Minibinder variants against the transcription antitermination protein NusB

The binder covers a largely helical surface of NusB, a transcription antitermination protein from Alphaproteobacteria. Phenylalanine and valine side chains form a hydrophobic patch on this surface, bordered by glutamines, threonines and charged residues, most of them acidic. All structures here are models, and every gain, loss or lack of change in binding is estimated by computation rather than measured.

Target sequence: MSSTAPSKKTQRTSAREAAVQALFQISVTGASPERVIGEFLDRPVTDTSVAHKPQFRRIVTGAAECLTELDATIDPLLGERWSLKRLDTTLLCVLRCAIWELLHASRKAPARVIIAEYLKVAYGFAEDGEIRFANALLDRVARSARVSEFA

Starting binder sequence (92 residues): SRKRERRRKFLQFLHLVLHREPLSAPVREELVKYMAKAKGDPKSVVRELKKFVEKHPEYKKVVKKVLAELFFYVARHMPEEAREVEKLIEEV

A model of the two together, with the target as the first chain:
């Protein structure tokens, strides 16, 4: 017997979008990454429930363990106009998740796809200038970390 | 209207989020009264919940958790509101 297909009425949150949300919740509440991850994974099937739960866990766990390294990667790329303190927390969470994937995730997803999907998350709250800034920053990280993808 | 329907769905979302939290019935009822004053406007919801936290500082973490979920709902469904909502949440 074939398995039941997911309901078309329920739009789940992608692993990447959910990871940004989880890092934001960790930042705002100070709760442990493990507690926040568990709460996201236990959500009932709604538009806030997580699609692709293993990918979500990998991103949040990885980014949360590497926050100092990730911020040290971001900081020199900010230029005079920006500082870590002046970035909106939501945009910083997008950058942290994206950079973690570019540096540390398996190479099955191309850098171009990773960047595009995180910019899609940022489009929900960032201004056009912030999107262009994030794109440029992530492109520089990707070119350094994934040289073979950029001929 | 589309604006009224979006605010109705937003309130339904907030109701579901609040029922996930382990709040006593009297506390939940009071919180709902604060939110009702906002009439489904996301910025007003943040302002009313800030007032609730000022009166009930022991619920600050719970309210901040609700506000974090509210922000991403707003970013997804009401994106024109998202920037100001984030700024207001940071003041809580």
């Amino acid at each position: 017997m074939s398995s039941t297909a997911p309901s078309k009425k329920t739009q789940r949150t992608s692993a990447r979008e959910a990871a940004v949300q989880a890092l934001f919740q960790i930042s705002v509440t100070g709760a442990s990454p493990e507690r926040v991850i568990g709460e996201f994974l236990d959500r009932p099937v709604t538009d806030t429930s997580v699609a692709h739960k293993p990918q979500f866990r990998r991103i949040v766990t990885g980014a949360a363990e590497c926050l100092t390294e990730l911020d040290a990667t971001i900081d020199p790329l900010l230029g005079e106009r920006w500082s870590l303190k002046r970035l909106d927390t939501t945009l910083l969470c997008v950058l942290r998740c994206a950079i973690w994937e570019l540096l540390h995730a398996s190479r099955k997803a191309p850098a171009r796809v990773i960047i595009a999907e995180y910019l899609k998350v940022a489009y929900g709250f960032a201004e056009d200038g912030e999107i262009r800034f994030a794109n440029a920053l992530l492109d520089r990280v990707a070119r350094s970390a994934r040289v073979s993808e950029f001929a | 209207s589309r604006k009224r329907e979006r605010r109705r769905k937003f309130l339904q979302f907030l109701h579901l989020v609040l029922h996930r939290e382990p709040l006593s019935a009297p506390v939940r009822e009071e919180l709902v009264k604060y939110m009702a004053k906002a009439k489904g406007d996301p910025k007003s919801v943040v302002r009313e919940l800030k007032k609730f936290v000022e009166k009930h500082p022991e619920y600050k973490k719970v309210v901040k958790k609700v506000l974090a979920e509210l922000f991403f709902y707003v970013a997804r469904h009401m994106p024109e509101e998202a920037r100001e909502v984030e700024k207001l949440i940071e003041e809580v």

In the starting model, binder helix 4 lays Ala68, Phe71, Phe72 and Ala75 across the patch around target Phe24 and Phe125, while its Lys65 and Glu69 form salt bridges with target Glu39 and Arg43. From helix 5, Arg83 pairs with target Asp88, Glu127 and Glu130, Glu86 hydrogen-bonds to target Thr90, and both Glu86 and Glu90 lie near target Asp88. Edits always refer to the binder, and each variant is compared with the baseline, the best design up to that point.

With E90M, predicted binding is improved. Binder Glu90, in helix 5, holds a negative charge near target Asp88, whereas the uncharged methionine rests against target Thr89. Binder Glu86 also gains contact with target Phe24. Relief of charge repulsion and added nonpolar contact are plausible causes, and Met90 enters the baseline.

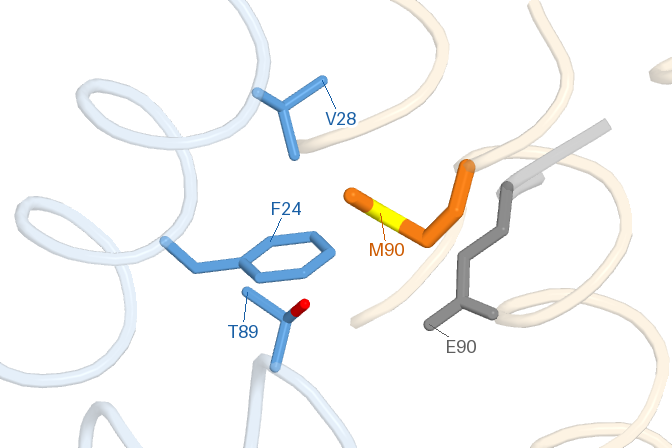
E90M beside target Phe24, Val28 and Thr89, with the old side chain in gray, the new one in orange and target residues in blue. The close-ups each come from a single predicted structure, whose polar contacts are dashed; the text follows the consensus of the predictions, so the two can differ.

A75Q/R76N/I89V scores below the baseline. In helix 4, Gln75 makes fuller contact with target Phe125 than alanine does, and Asn76 trades a marginal contact with target Gln11 for equally faint ones with Glu17 and Gln21. Val89, in helix 5, settles against target Val28. Elsewhere, binder Arg20 loses a salt bridge with target Asp47, and binder Ala68 leaves target Phe24. These losses may outweigh the gains, but no single edit can be blamed, and none is kept.

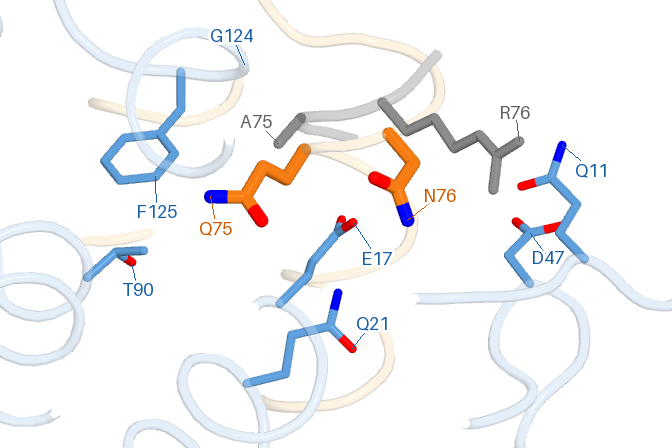
A75Q and R76N, with target residues including Glu17, Gln21, Gly124 and Phe125.

The pair L16K/E69D is predicted to be beneficial. Leu16, in binder helix 1, has no steady contact with the target, while lysine there forms a salt bridge with target Asp47. Asp69 preserves the salt bridge to target Arg43 with a shorter side chain. The new charge pair is a possible source of the gain, although the edits are not tested separately. Both are carried forward.

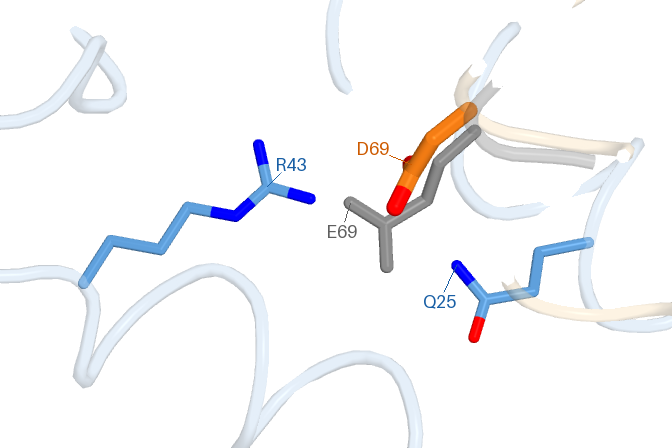
E69D with target Gln25 and Arg43.

Predicted binding is sharply reduced by K64R/K65Y. Arg64 does what the lysine does in helix 4, contacting target Val28 and hydrogen-bonding to its backbone. Tyr65 lies against target Gln25, Thr29 and Arg35 and hydrogen-bonds to Arg35, but gives up the salt bridge with target Glu39. The link from binder Arg20 to target Asp47 also disappears. The new contacts appear not to make up for the lost charge pairs, and the baseline is retained.

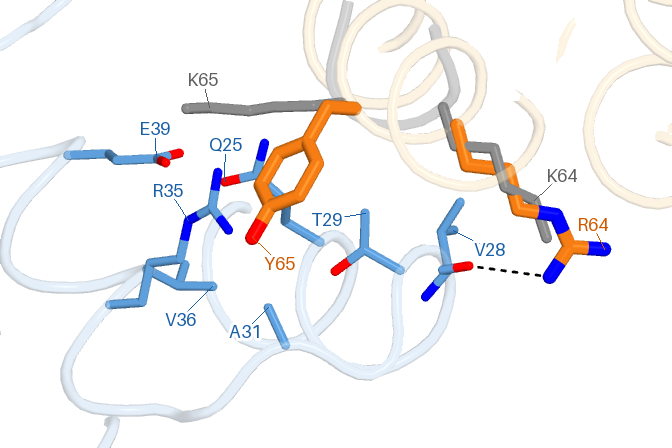
K65Y and K64R, with target residues including Gln25, Val28, Thr29, Arg35 and Glu39.

E86K scores far below the baseline. Glu86, in binder helix 5, hydrogen-bonds to the backbone of target Thr89 and Thr90 and to the Thr90 side chain. Lysine turns the repulsion from target Asp88 into a salt bridge and still bonds to Thr90, but the backbone hydrogen bonds are lost. The binder shifts, separating its Asp69 from target Arg43 and its Phe71 from target Phe24. A carboxylate can accept hydrogen bonds from backbone amides and lysine cannot, which probably matters more than the neighboring charge. Glu86 stays.

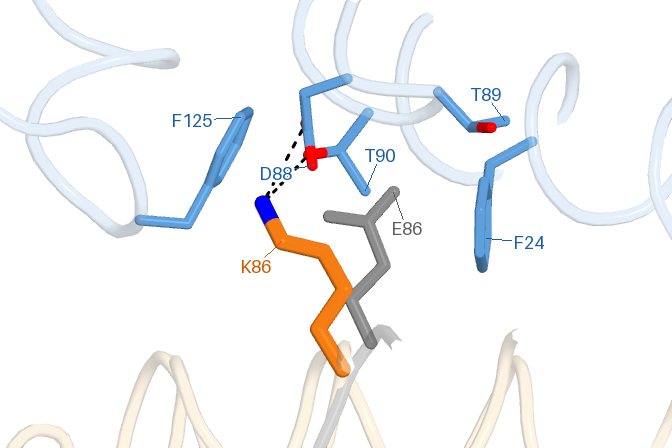
E86K with target Phe24, Asp88, Thr89, Thr90 and Phe125.

K16R/F72N/M90L is predicted to be strongly deleterious. Arg16 bonds to the backbone of target Val45 instead of pairing with Asp47, and Leu90, like the methionine in this baseline, only grazes the target. Asn72, in helix 4, hydrogen-bonds to the backbone of target Gln21 but lacks the phenylalanine's contact with Phe24. Binder Phe71 also loses target Phe125, and binder Asp69 loses target Arg43. Stripping an aromatic ring from the hydrophobic patch is a likely cost, though the other edits may contribute. All three are discarded.

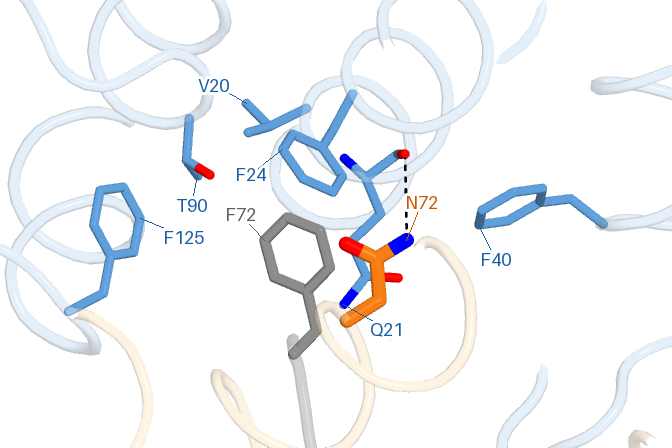
F72N, with target residues including Val20, Gln21 and Phe24.

I89P greatly reduces predicted binding. Binder Ile89 only brushes target Val28, yet with proline the model cannot place the binder with confidence, so no new contacts can be described. Proline lacks the amide hydrogen needed within a helix and may distort helix 5, which also carries Glu86 and Met90. The isoleucine is retained.

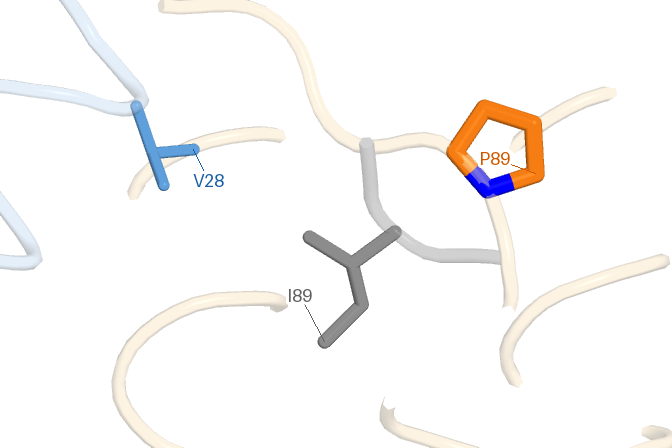
I89P near target Val28, with the variant laid onto the earlier design's pose.

R83K scores above the baseline. Binder Arg83 forms salt bridges with target Asp88, Glu127 and Glu130. Lysine keeps those with Asp88 and Glu130 and simply lies against Glu127. Either residue complements this acidic cluster, and the contacts do not explain the preference for lysine. Lys83 joins the baseline.

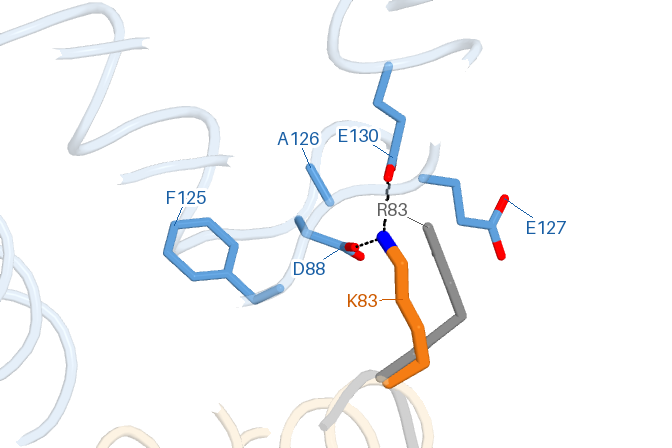
R83K with target Asp88, Phe125, Ala126, Glu127 and Glu130.

For A68S/F71H/A75M, all in helix 4, predicted binding is improved. Ser68 sits against target Phe24 and Gln25, as alanine does. His71 keeps a ring against target Phe24 and Phe125 and adds a hydrogen bond to Thr90. Met75 extends beyond alanine's contact with target Phe125 to reach Thr90 and Gly124. Binder Asp69, Arg76 and Pro79 also gain contacts with target Gln21, Glu17 and Gly124, respectively. A polar ring and a longer nonpolar side chain plausibly suit this border between hydrophobic and polar surface, but this variant cannot divide the credit. All three edits are kept.

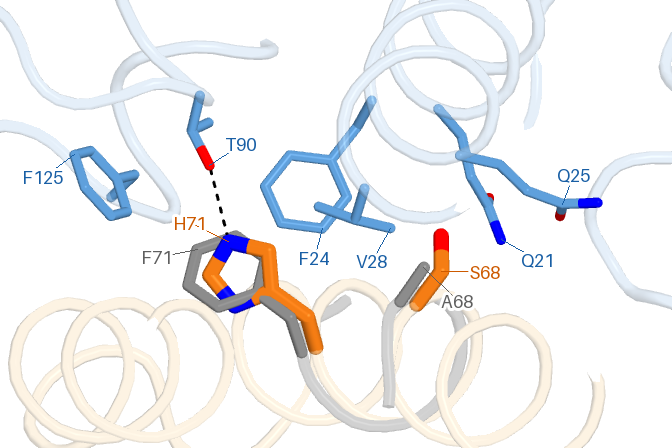
F71H and A68S, with target residues including Phe24, Gln25, Thr90 and Phe125.

E86L is predicted to be deleterious. Leucine removes the like charge beside target Asp88 and still touches Phe24, but its side chain cannot hydrogen-bond to target Thr89 or Thr90. Binder His71 loses target Phe125, and binder Lys64 loses its bond to the target Val28 backbone. Nonpolar contact seems a poor substitute for the glutamate's hydrogen bonds, and the edit is dropped.

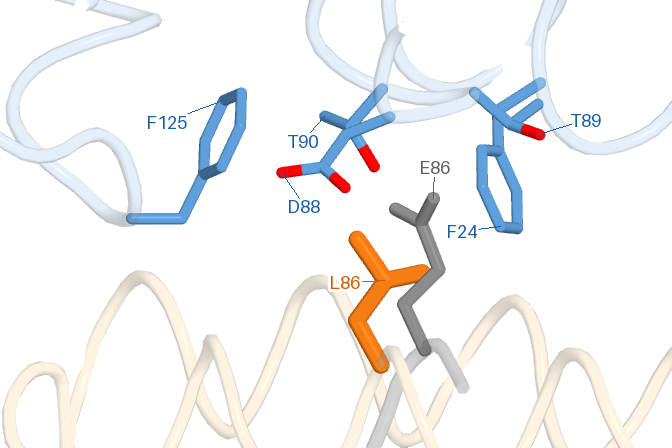
E86L with target Phe24, Asp88, Thr89, Thr90 and Phe125.

With K65L, predicted binding is reduced. Binder Lys65 lies along target Gln25 and pairs with Glu39, at the price of sitting near Arg43. Leucine touches target Gln25 and Thr29 and has neither charge interaction. As with Tyr65, the Glu39 salt bridge is missing, and this single edit suggests that it is worth more than the repulsion costs. Lys65 remains.

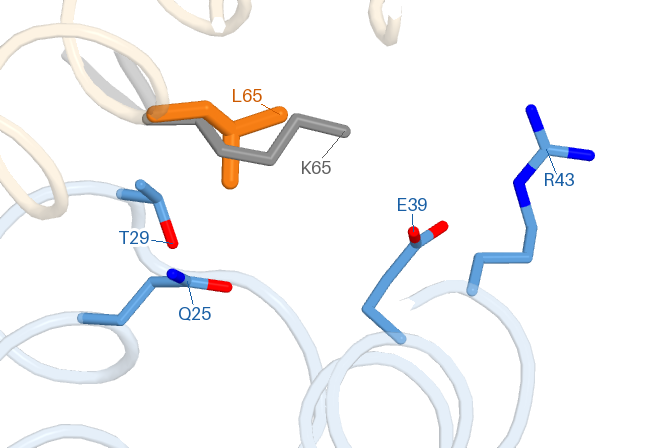
K65L with target Gln25, Thr29, Glu39 and Arg43.

The variant D69E/F72K/E86R scores far below the baseline. Glu69 loses target Gln21 and Arg43 and ends up near the like charge of Glu39. Lys72 leaves target Val20, Gln21 and Phe24 for Phe40. Arg86 pairs with target Asp88 and bonds to Thr90, but lacks the backbone hydrogen bonds. Because glutamate at position 69 reaches target Arg43 in the starting design, its displacement here may follow from the other edits. None is carried forward.

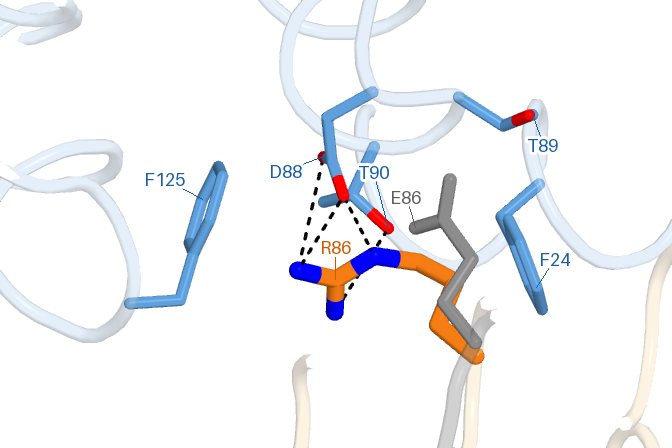
E86R with target Phe24, Asp88, Thr89, Thr90 and Phe125.

A82F/E86G/M90Y brings a large reduction in predicted binding. In helix 5, Phe82 adds target Thr90 to alanine's contact with Phe125, while Gly86 makes no steady contact. Tyr90 touches target Thr89 but not Phe24 and Val28, which methionine reaches in this baseline. Loss of the Glu86 hydrogen bonds is a probable factor, and glycine may also loosen the helix, but the effects cannot be separated. The baseline stands.

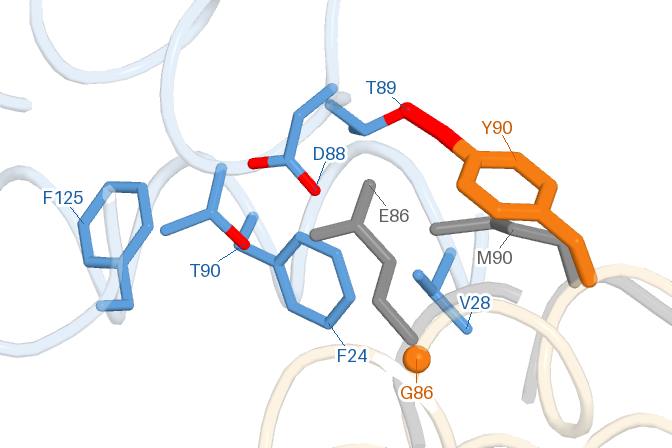
E86G and M90Y, with target residues including Phe24, Val28, Thr89 and Thr90.

E86K, now made on the updated baseline, is again predicted to be strongly deleterious. Lysine pairs with target Asp88 but makes no hydrogen bond to Thr89 or Thr90. Binder Lys64, Asp69 and His71 lose interactions with target Val28, Gln21 and Phe125, respectively. The repeated result supports the inference that Glu86 anchors the binder, and the glutamate is kept.

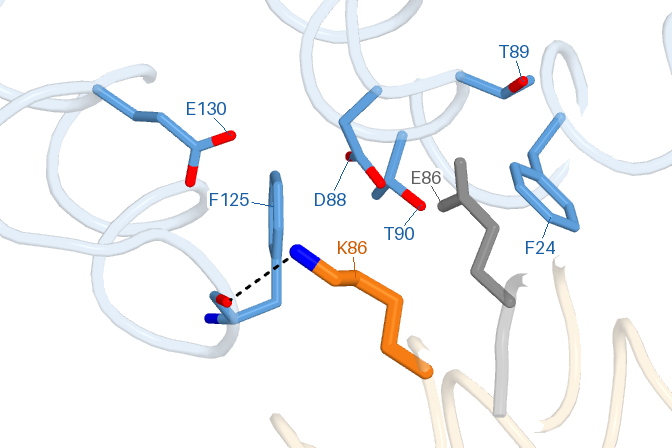
E86K, with target residues including Asp88, Thr89, Thr90 and Phe125.

The reversion S68A leaves predicted binding essentially unchanged. Both small side chains fit against target Phe24 and Gln25, so the serine hydroxyl appears dispensable. The earlier gain from A68S/F71H/A75M therefore probably comes from His71, Met75 or both. Ser68 stays in the baseline.

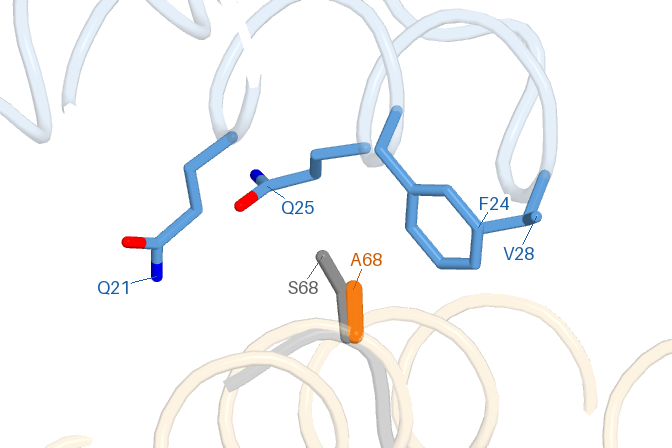
S68A with target Gln21, Phe24, Gln25 and Val28.

The best design overall carries L16K/A68S/E69D/F71H/A75M/R83K/E90M. It scores far above the starting design, and its interface is modelled with confidence.

Final binder sequence: SRKRERRRKFLQFLHKVLHREPLSAPVREELVKYMAKAKGDPKSVVRELKKFVEKHPEYKKVVKKVLSDLHFYVMRHMPEEAKEVEKLIMEV

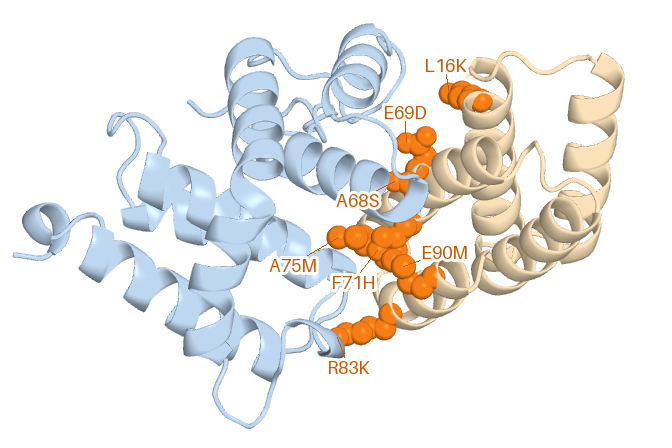
The final complex, with the target in pale blue, the binder in pale orange and side chains that differ from the start as orange spheres.

The predictions favor a binder that covers target Phe24 and Phe125 from helices 4 and 5. The favored arrangement has a small residue at binder position 68, rings at 71 and 72, and methionines at 75 and 90, although the preferences at 71, 72 and 75 rest on combined edits. Binder Glu86 is the best-supported anchor, accepting hydrogen bonds from the backbone of target Thr89 and Thr90 despite the nearby Asp88. Around this core, the models favor lysine at binder position 65 for target Glu39, an acid at 69 for target Arg43, and lysine at 83 for target Asp88 and Glu130. Lysine at 16 may also help, though its salt bridge to target Asp47 is not among the final model's contacts. The predictions argue against replacing Glu86, even with a charge complementary to target Asp88, and against an uncharged residue at 65, glutamate at 90 or proline at 89. Less certainly, they also disfavor a polar or charged side chain in place of Phe72.